Designing a nanobody against the MGS-like domain of carbamoyl phosphate synthase

The surface this nanobody covers is a patchwork of strands, loops and helices, where hydrophobic side chains lie among charged ones. It belongs to the MGS-like domain of the carbamoyl phosphate synthase large chain from Macrococcus caseolyticus.

Target sequence: LQVKDHGTVLITVADKDKAEALGLAKRFHEVGYRIMATSGTAKLLKENDIPVVEVSKIGNEFNLLDVIRDGHVQIVINTMTKGKQIERDGFQIRRDSVDNGVPCLTSLDTARALLEVIESMTFNMNQM

Starting nanobody: EVQLVESGGGLVQAGGSLRLSCVASGITISDNWLAWYRQPPGNERDWVATIFLGLTSYADSVKGRFTVSRDNAKNTLYLQMNSLEPEDTATYYCWDEDSRIWGQGTLVTVSS

The predicted pose of the binder on its target:
């Protein structure tokens, strides 16, 4: 797993995960990451004044798969949600991420661990 | 020299409008992740709006009142501010995420 100290993270998570994802998104923003998110997650981030670009769900023109395929995203955070369409979308997100060399994290615990590594890299550079 | 220069700030009555400009020199900003931030007196710098490609995003406090846009031919980022409120009083900064450059800021004062 190659970790970068700058880039864009795409956050699309289950409703139950959105509160925790907000905290992670704030921390990503603090270390210099740009944030893209789908509508529900994006709404929460905007309500908390966290800069975010909303991307459309699969099935719409210029959607989250397009930003992954076009190389605009360096990390994807996607957690499982209920519903057969959501599960199919999640599978496609993970496959396209792998096909394009983008780490796709399917749990917030894994995302937090990666973020802690990124924060450590940023902190060491700033303390020099 | 690479720089971003904001202009268009000033004193305006509540309910009025202003258009801020941010002209880039020494770099091309056409495909960059660009944002407006603002710093109210005595406070931290707050996010206002972002534009990336054709996608725009706004803080809830300005949604429906402010519009961010970009003119690639003029290498310029704009912020159209309508229905201004006293709470919008701040120094407004443009930010280029790709080059990590801030502008010098332009002061907007909204009187009641």
């Amino acid at each position: 797993l190659q970790v970068k100290d700058h880039g864009t993270v795409l956050i699309t998570v289950a409703d139950k995960d959105k509160a925790e994802a907000l905290g992670l998104a704030k921390r990503f923003h603090e270390v210099g990451y740009r944030i893209m998110a789908t509508s529900g997650t994006a709404k929460l981030l905007k309500e908390n004044d966290i800069p975010v670009v909303e991307v459309s769900k699969i099935g719409n023109e210029f959607n989250l798969l397009d930003v992954i395929r076009d190389g605009h995203v360096q990390i994807v955070i996607n957690t499982m949600t209920k519903g057969k369409q959501i599960e199919r979308d999640g599978f496609q997100i993970r496959r396209d991420s792998v096909d394009n060399g983008v780490p796709c994290l399917t749990s917030l615990d894994t995302a937090r661990a990666l973020l802690e590594v990124i924060e450590s890299m940023t902190f060491n550079m700033n303390q020099m | 020299e690479v720089q971003l220069v904001e202009s268009g700030g000033g004193l305006v009555q509540a309910g009025g409008s202003l258009r801020l400009s941010c002209v880039a020199s020494g770099i091309t900003i056409s495909d960059n992740w660009l944002a407006w931030y603002r710093q109210p007196p005595g406070n931290e710098r707050d996010w206002v709006a972002t534009i990336f490609l054709g996608l725009t995003s706004y803080a809830d406090s300005v949604k429906g009142r402010f519009t961010v846009s970009r003119d690639n031919a003029k290498n310029t980022l704009y912020l159209q501010m309508n229905s201004l409120e006293p709470e919008d009083t701040a120094t407004y900064y443009c930010w280029d995420e790709d080059s990590r450059i801030w502008g010098q800021g332009t002061l907007v004062t909204v009187s009641s």

All structures and binding effects here come from computation, not measurement. Residues are numbered sequentially along each chain, not by an antibody scheme. Each round alters the incumbent, the best nanobody so far.

1. In CDR3, Glu97 rests against target Arg34. With tryptophan in place of Glu97, is predicted binding better, worse or the same? Result: About the same, so the starting design stays. Tryptophan covers target His29, Gly32, Tyr33 and Arg34, but the wider contact brings no evident benefit.

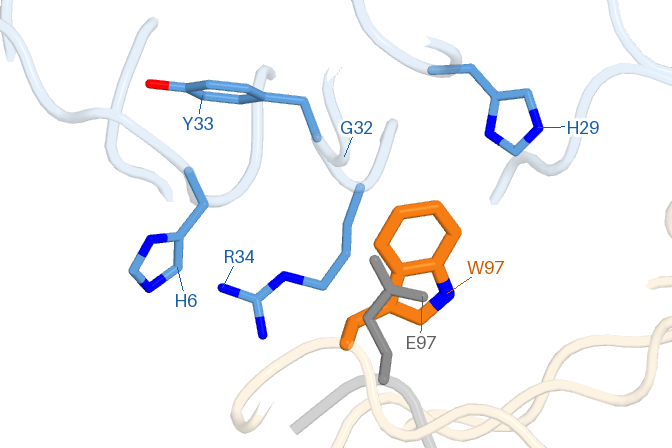
Tryptophan (orange) in place of Glu97 (gray), near target His29, Tyr33 and Arg34 (blue). Each close-up shows one of several predicted models, with close polar atoms joined by dashes; the text goes by what most predictions agree on, which may be fewer bonds.

2. In CDR3, Asp98 forms a salt bridge with target Arg34, while Arg100 grazes target Asp5, His6, Val31 and Gly32. Should you prioritize tryptophan in place of Asp98 with glutamine in place of Arg100? Result: No; predicted binding falls sharply. No reliable pose emerges. Losing the salt bridge may contribute, though the changes are not separated.

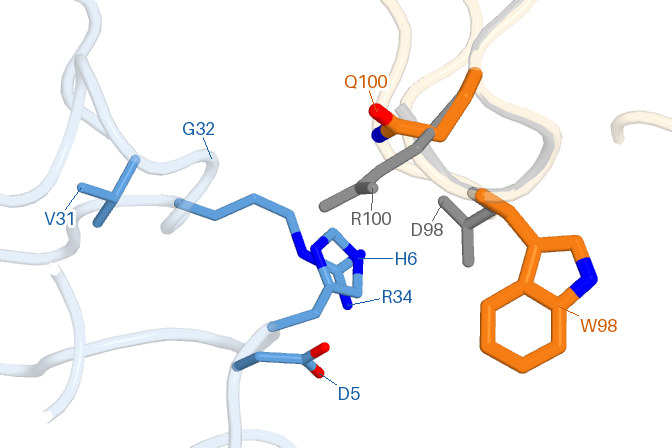
Trp98 and Gln100, laid onto the earlier pose near target Asp5 and Arg34.

3. Ser57 in CDR2 hydrogen-bonds to the backbone of target Val52. Is aspartate in place of Ser57 expected to be affinity-enhancing, affinity-reducing or neutral? Result: Enhancing, by prediction, and it joins the incumbent. Aspartate forms a salt bridge with target Lys46 and bonds to the backbone of target Glu54, probably outweighing repulsion from that glutamate. The pose also shifts, rearranging the contacts of binder Trp33.

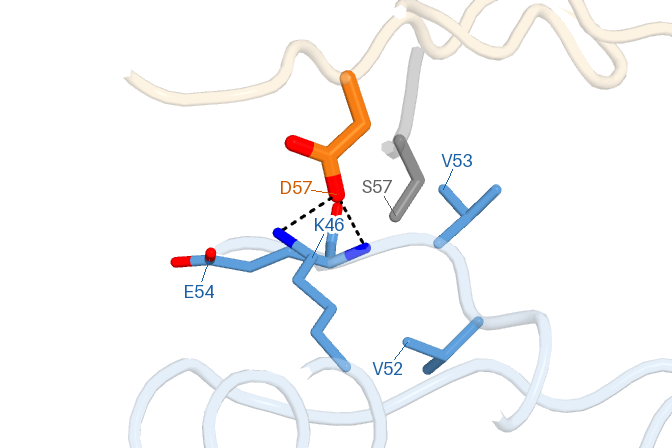
Aspartate in place of Ser57, near target Lys46 and Glu54.

4. Asp98 pairs with target Arg34 near the like-charged target Asp5, and Arg100 now touches and hydrogen-bonds to target His29. What do histidine in place of Asp98 and lysine in place of Arg100 do? Result: They severely impair modelled binding and are dropped. Placement becomes uncertain, perhaps because histidine lacks the negative charge and lysine cannot reproduce arginine's hydrogen bonds.

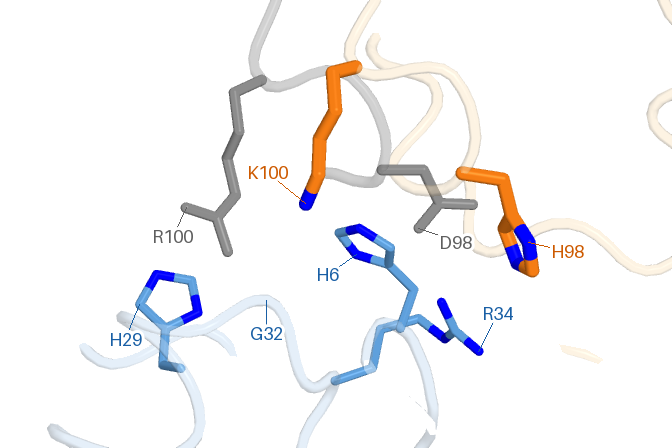
His98 and Lys100 of the binder, near target His29 and Arg34.

5. Arg100 bonds to both the backbone and side chain of target His29. Is serine in place of Arg100 better, worse or the same? Result: Far worse in predicted binding, so arginine stays. There is no dependable pose; serine is probably too short to reach the histidine.

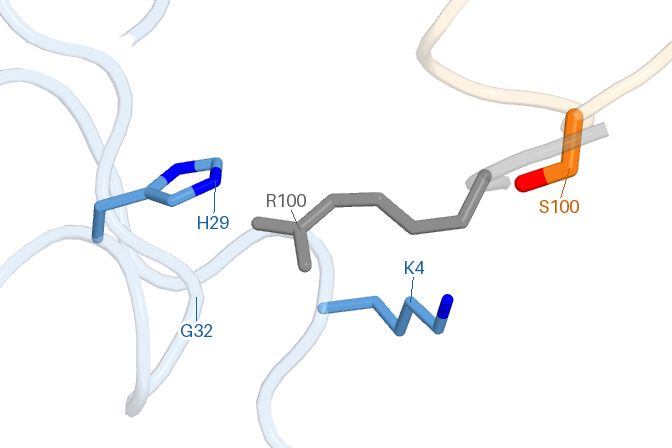
Serine in place of Arg100, with target His29 and Gly32.

6. Asp31 in CDR1 only brushes target Arg34. Does tyrosine in place of Asp31 deserve priority? Result: No; expected binding drops steeply, and docking is uncertain. So faint a contact does not explain the loss.

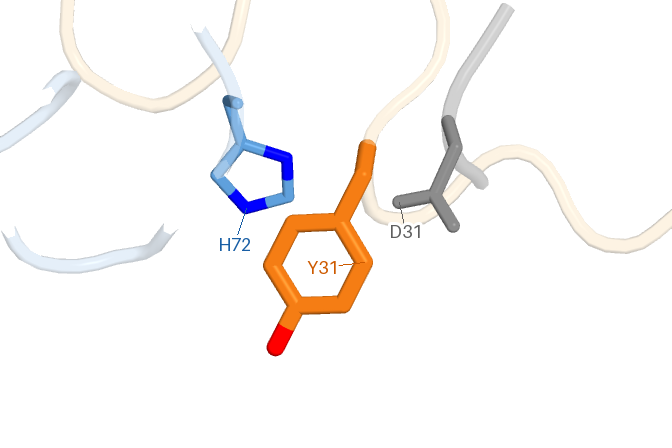
Tyrosine in place of Asp31, with target His72.

7. Phe52 in CDR2 lies against target Arg34 and Met36, and Asp98 pairs with that arginine. How would you classify asparagine in place of both Phe52 and Asp98? Result: Strongly affinity-reducing in the model, so the incumbent stands. No convincing pose appears. Lost hydrophobic packing, lost charge or both could be responsible.

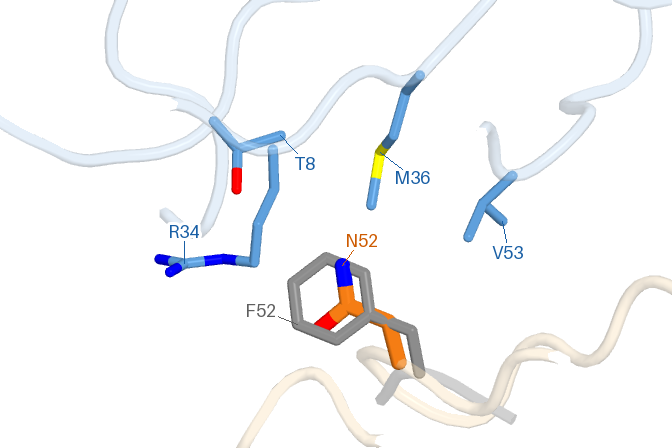
Asparagine in place of Phe52, near target Arg34 and Met36.

8. Leu55 in CDR2 nestles against target Val53 and Phe62. What does glutamate in place of Leu55 do? Result: It greatly impairs predicted binding and is discarded. The pose is unresolved, plausibly because a charge is costly to bury among hydrophobic side chains.

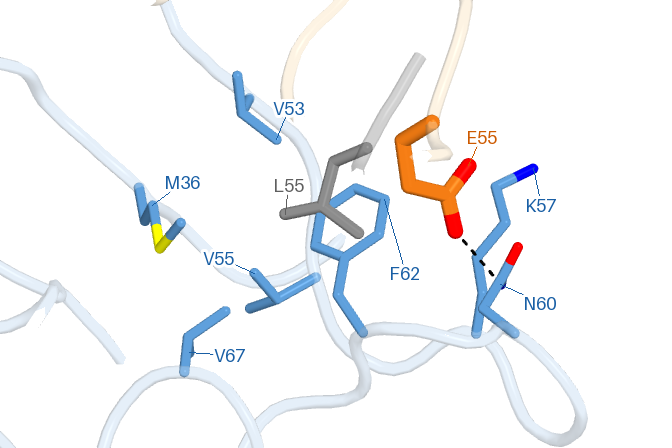
Glutamate in place of Leu55, near target Val53 and Phe62.

9. Phe52 contacts target Arg34 and Met36. How does leucine in place of Phe52 compare with the incumbent? Result: Computed binding is about the same, so phenylalanine stays. Leucine keeps both contacts and adds target Val53, which binder Thr50 releases, while the backbone of binder Asp31 bonds to Arg34. Hydrophobic bulk seems sufficient without a ring.

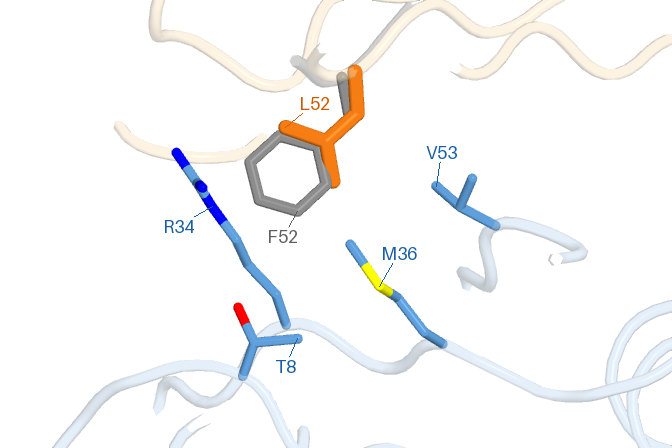
Leucine in place of Phe52, near target Arg34, Met36 and Val53.

10. Phe52 covers target Arg34 and Met36, while Asp57 engages target Lys46 and Glu54. Should you prioritize aspartate in place of Phe52 with arginine in place of Asp57? Result: No; predicted binding plunges, with no trustworthy pose. Either a charge beside Met36 or a positive group facing Lys46 could be to blame.

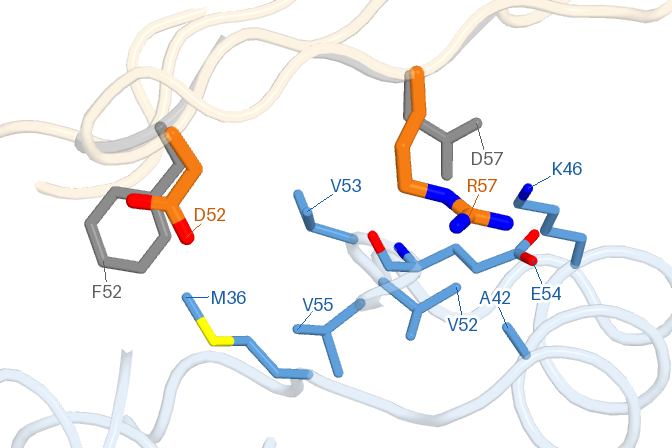
Asp52 and Arg57, laid onto the earlier pose near target Met36, Lys46 and Glu54.

11. Asp57 holds target Lys46 and the backbone of target Glu54. Is tryptophan in place of Asp57 enhancing, reducing or neutral? Result: It greatly reduces predicted affinity, so aspartate stays. The nanobody cannot be placed reliably. Tryptophan cannot make the salt bridge and may be too bulky.

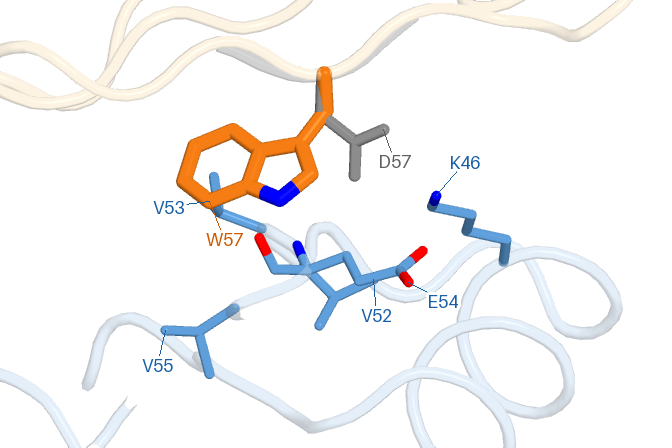
Tryptophan in place of Asp57, laid onto the earlier pose near target Lys46 and Glu54.

12. Leu53 in CDR2 touches target His72, while Glu97 now bonds to target His29 and touches target Pro51. What do phenylalanine in place of Leu53 and isoleucine in place of Glu97 do? Result: They enhance modelled binding, and both carry forward. Phe53 keeps His72, Ile97 leans on target Arg34, and binder Trp95 gains Pro51, though binder Arg100 loses its packing against His29. Improved nonpolar fit is plausible, but neither change can be credited alone.

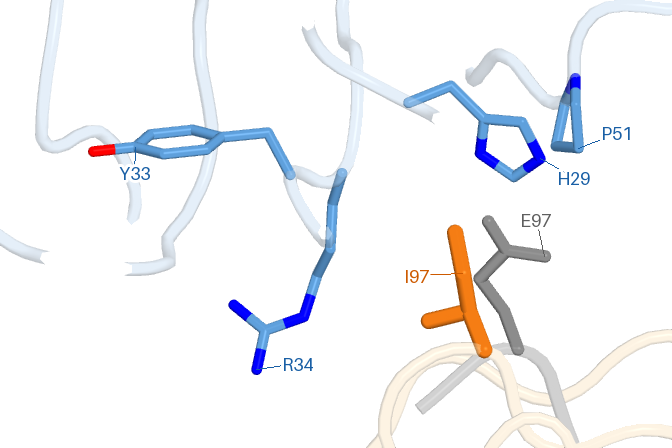
Isoleucine in place of Glu97, near target His29, Arg34 and Pro51.

13. Gly54 and Thr56 in CDR2 make no lasting target contact. Is histidine in place of Gly54 with glutamine in place of Thr56 better, worse or the same? Result: Better in predicted binding, giving a new incumbent. His54 reaches target Phe62, while Gln56 remains unengaged. The new contact may explain the gain, though it is not tested separately.

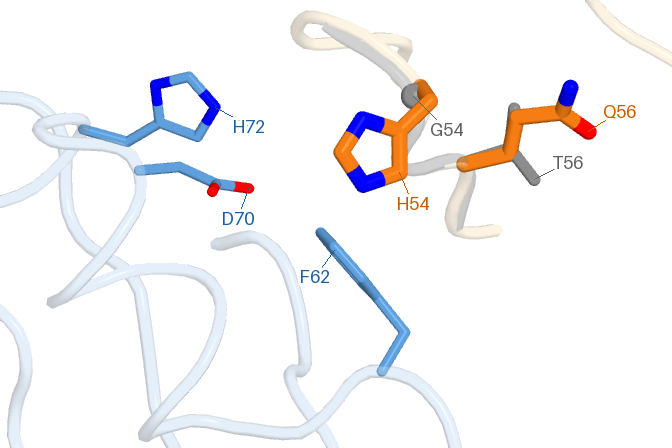
His54 and Gln56 of the binder, with target Phe62, Asp70 and His72.

14. Ile97 sits against target Arg34. Is tryptophan in place of Ile97 worth prioritizing? Result: No; expected binding falls heavily. Tryptophan touches target His29, Gly32, Tyr33, Arg34 and Pro51, so contacts alone do not explain the loss. Unlike in round 1, it replaces isoleucine, and in an altered interface.

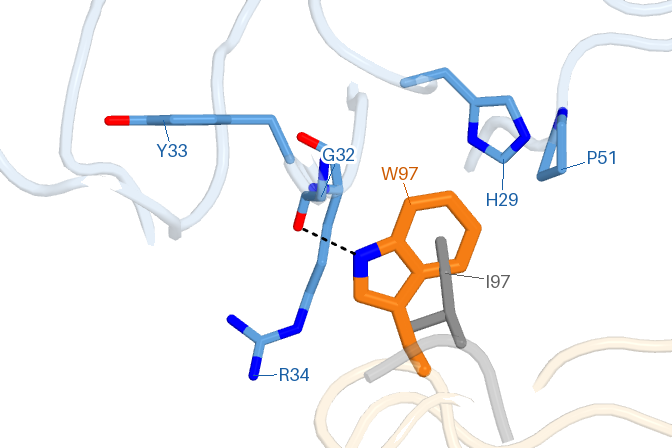
Tryptophan in place of Ile97, near target His29, Arg34 and Pro51.

15. Thr50 in CDR2 meets target Val53. How would you classify valine in place of Thr50? Result: Affinity-reducing by prediction, so threonine stays. Valine only skims target Val52 and Val53. Binder Trp95 and Arg100 lose contacts, and binder Asp46 and Lys63 approach like charges on the target. The hydroxyl may help maintain the binding geometry.

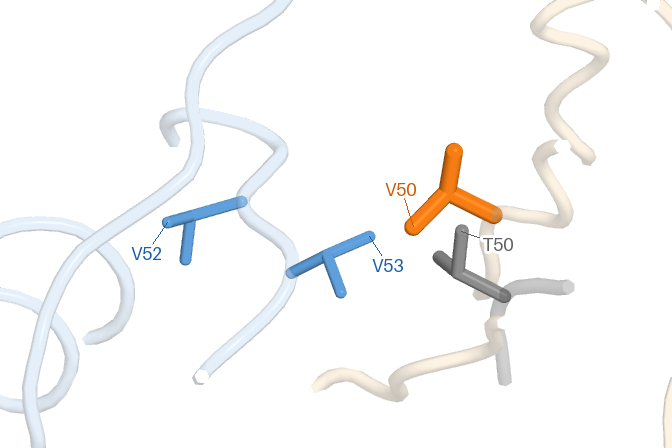
Valine in place of Thr50, near target Val52 and Val53.

16. Trp33 in CDR1 spans target Arg34, Pro51, Val52 and Val53, and Ile97 also touches Arg34. What do histidine in place of Trp33 and tryptophan in place of Ile97 do? Result: They badly impair computed binding and are dropped. No credible pose emerges. Histidine may cover too little surface, but Trp97 alone already causes a large loss.

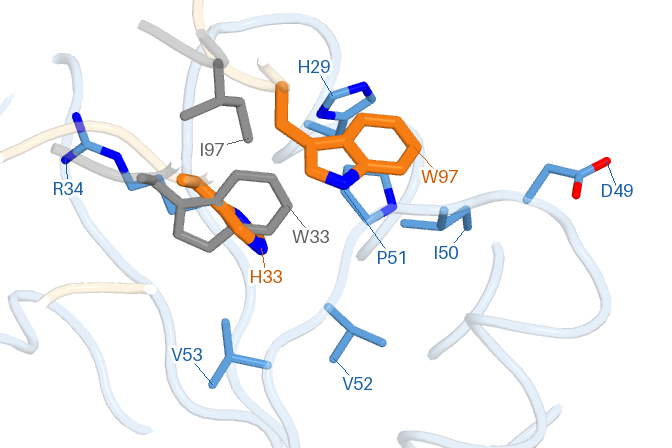
His33 and Trp97 of the binder, near target Arg34, Pro51 and Val53.

17. His54 rests on target Phe62. Is tyrosine in place of His54 better, worse or the same? Result: Better in predicted binding, and it is kept. Tyrosine lies against target Phe62, Val67 and His72, and hydrogen-bonds to target Asp70 and the backbones of target Asp66 and Val67. Its longer reach probably lets the ring pack while the hydroxyl finds polar partners. Binder Leu55 gains target Val55, while binder Trp33 and Thr50 release target Val53.

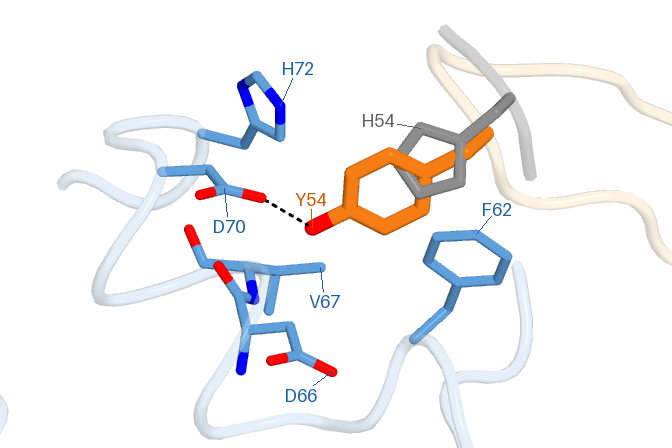
Tyrosine in place of His54, near target Phe62, Asp66, Val67, Asp70 and His72.

The overall best design comes from round 17. It carries the new residues Phe53, Tyr54, Gln56, Asp57 and Ile97, and is predicted to bind far better than the start.

Final nanobody: EVQLVESGGGLVQAGGSLRLSCVASGITISDNWLAWYRQPPGNERDWVATIFFYLQDYADSVKGRFTVSRDNAKNTLYLQMNSLEPEDTATYYCWDIDSRIWGQGTLVTVSS

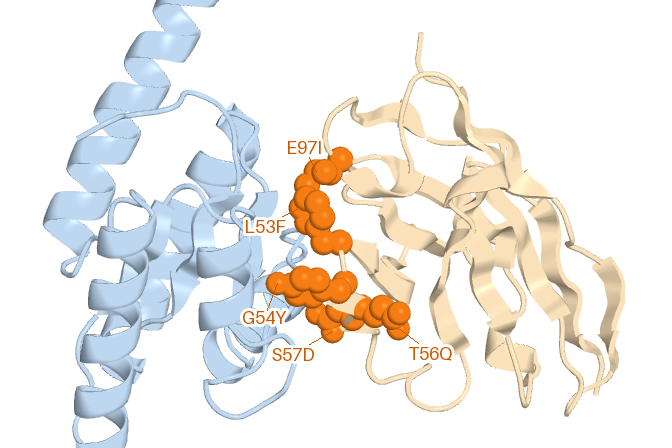
The final complex, with the target pale blue, the binder pale orange and the changed side chains as orange spheres.

The predictions favor a hydrophobic center with well-placed polar partners around it. Binder Trp33, Phe52 and Leu55 cover the target surface around Arg34, Met36 and Pro51 to Val55, with leucine also acceptable at binder position 52. The clearest single gains are aspartate at 57, facing target Lys46, and tyrosine at 54, reaching target Phe62 and Asp70. Binder Phe53 and Ile97 are favored as a pair, while Gln56 has no demonstrated role of its own.

The predictions also favor keeping binder Asp98 for target Arg34, although it is never changed alone, and binder Arg100 for target His29. On the binder, they argue against glutamate at 55, tyrosine at 31, valine at 50 and tryptophan at 57 or 97, and more tentatively against polar residues at 52. Touching more of this target is not enough by itself to improve predicted binding.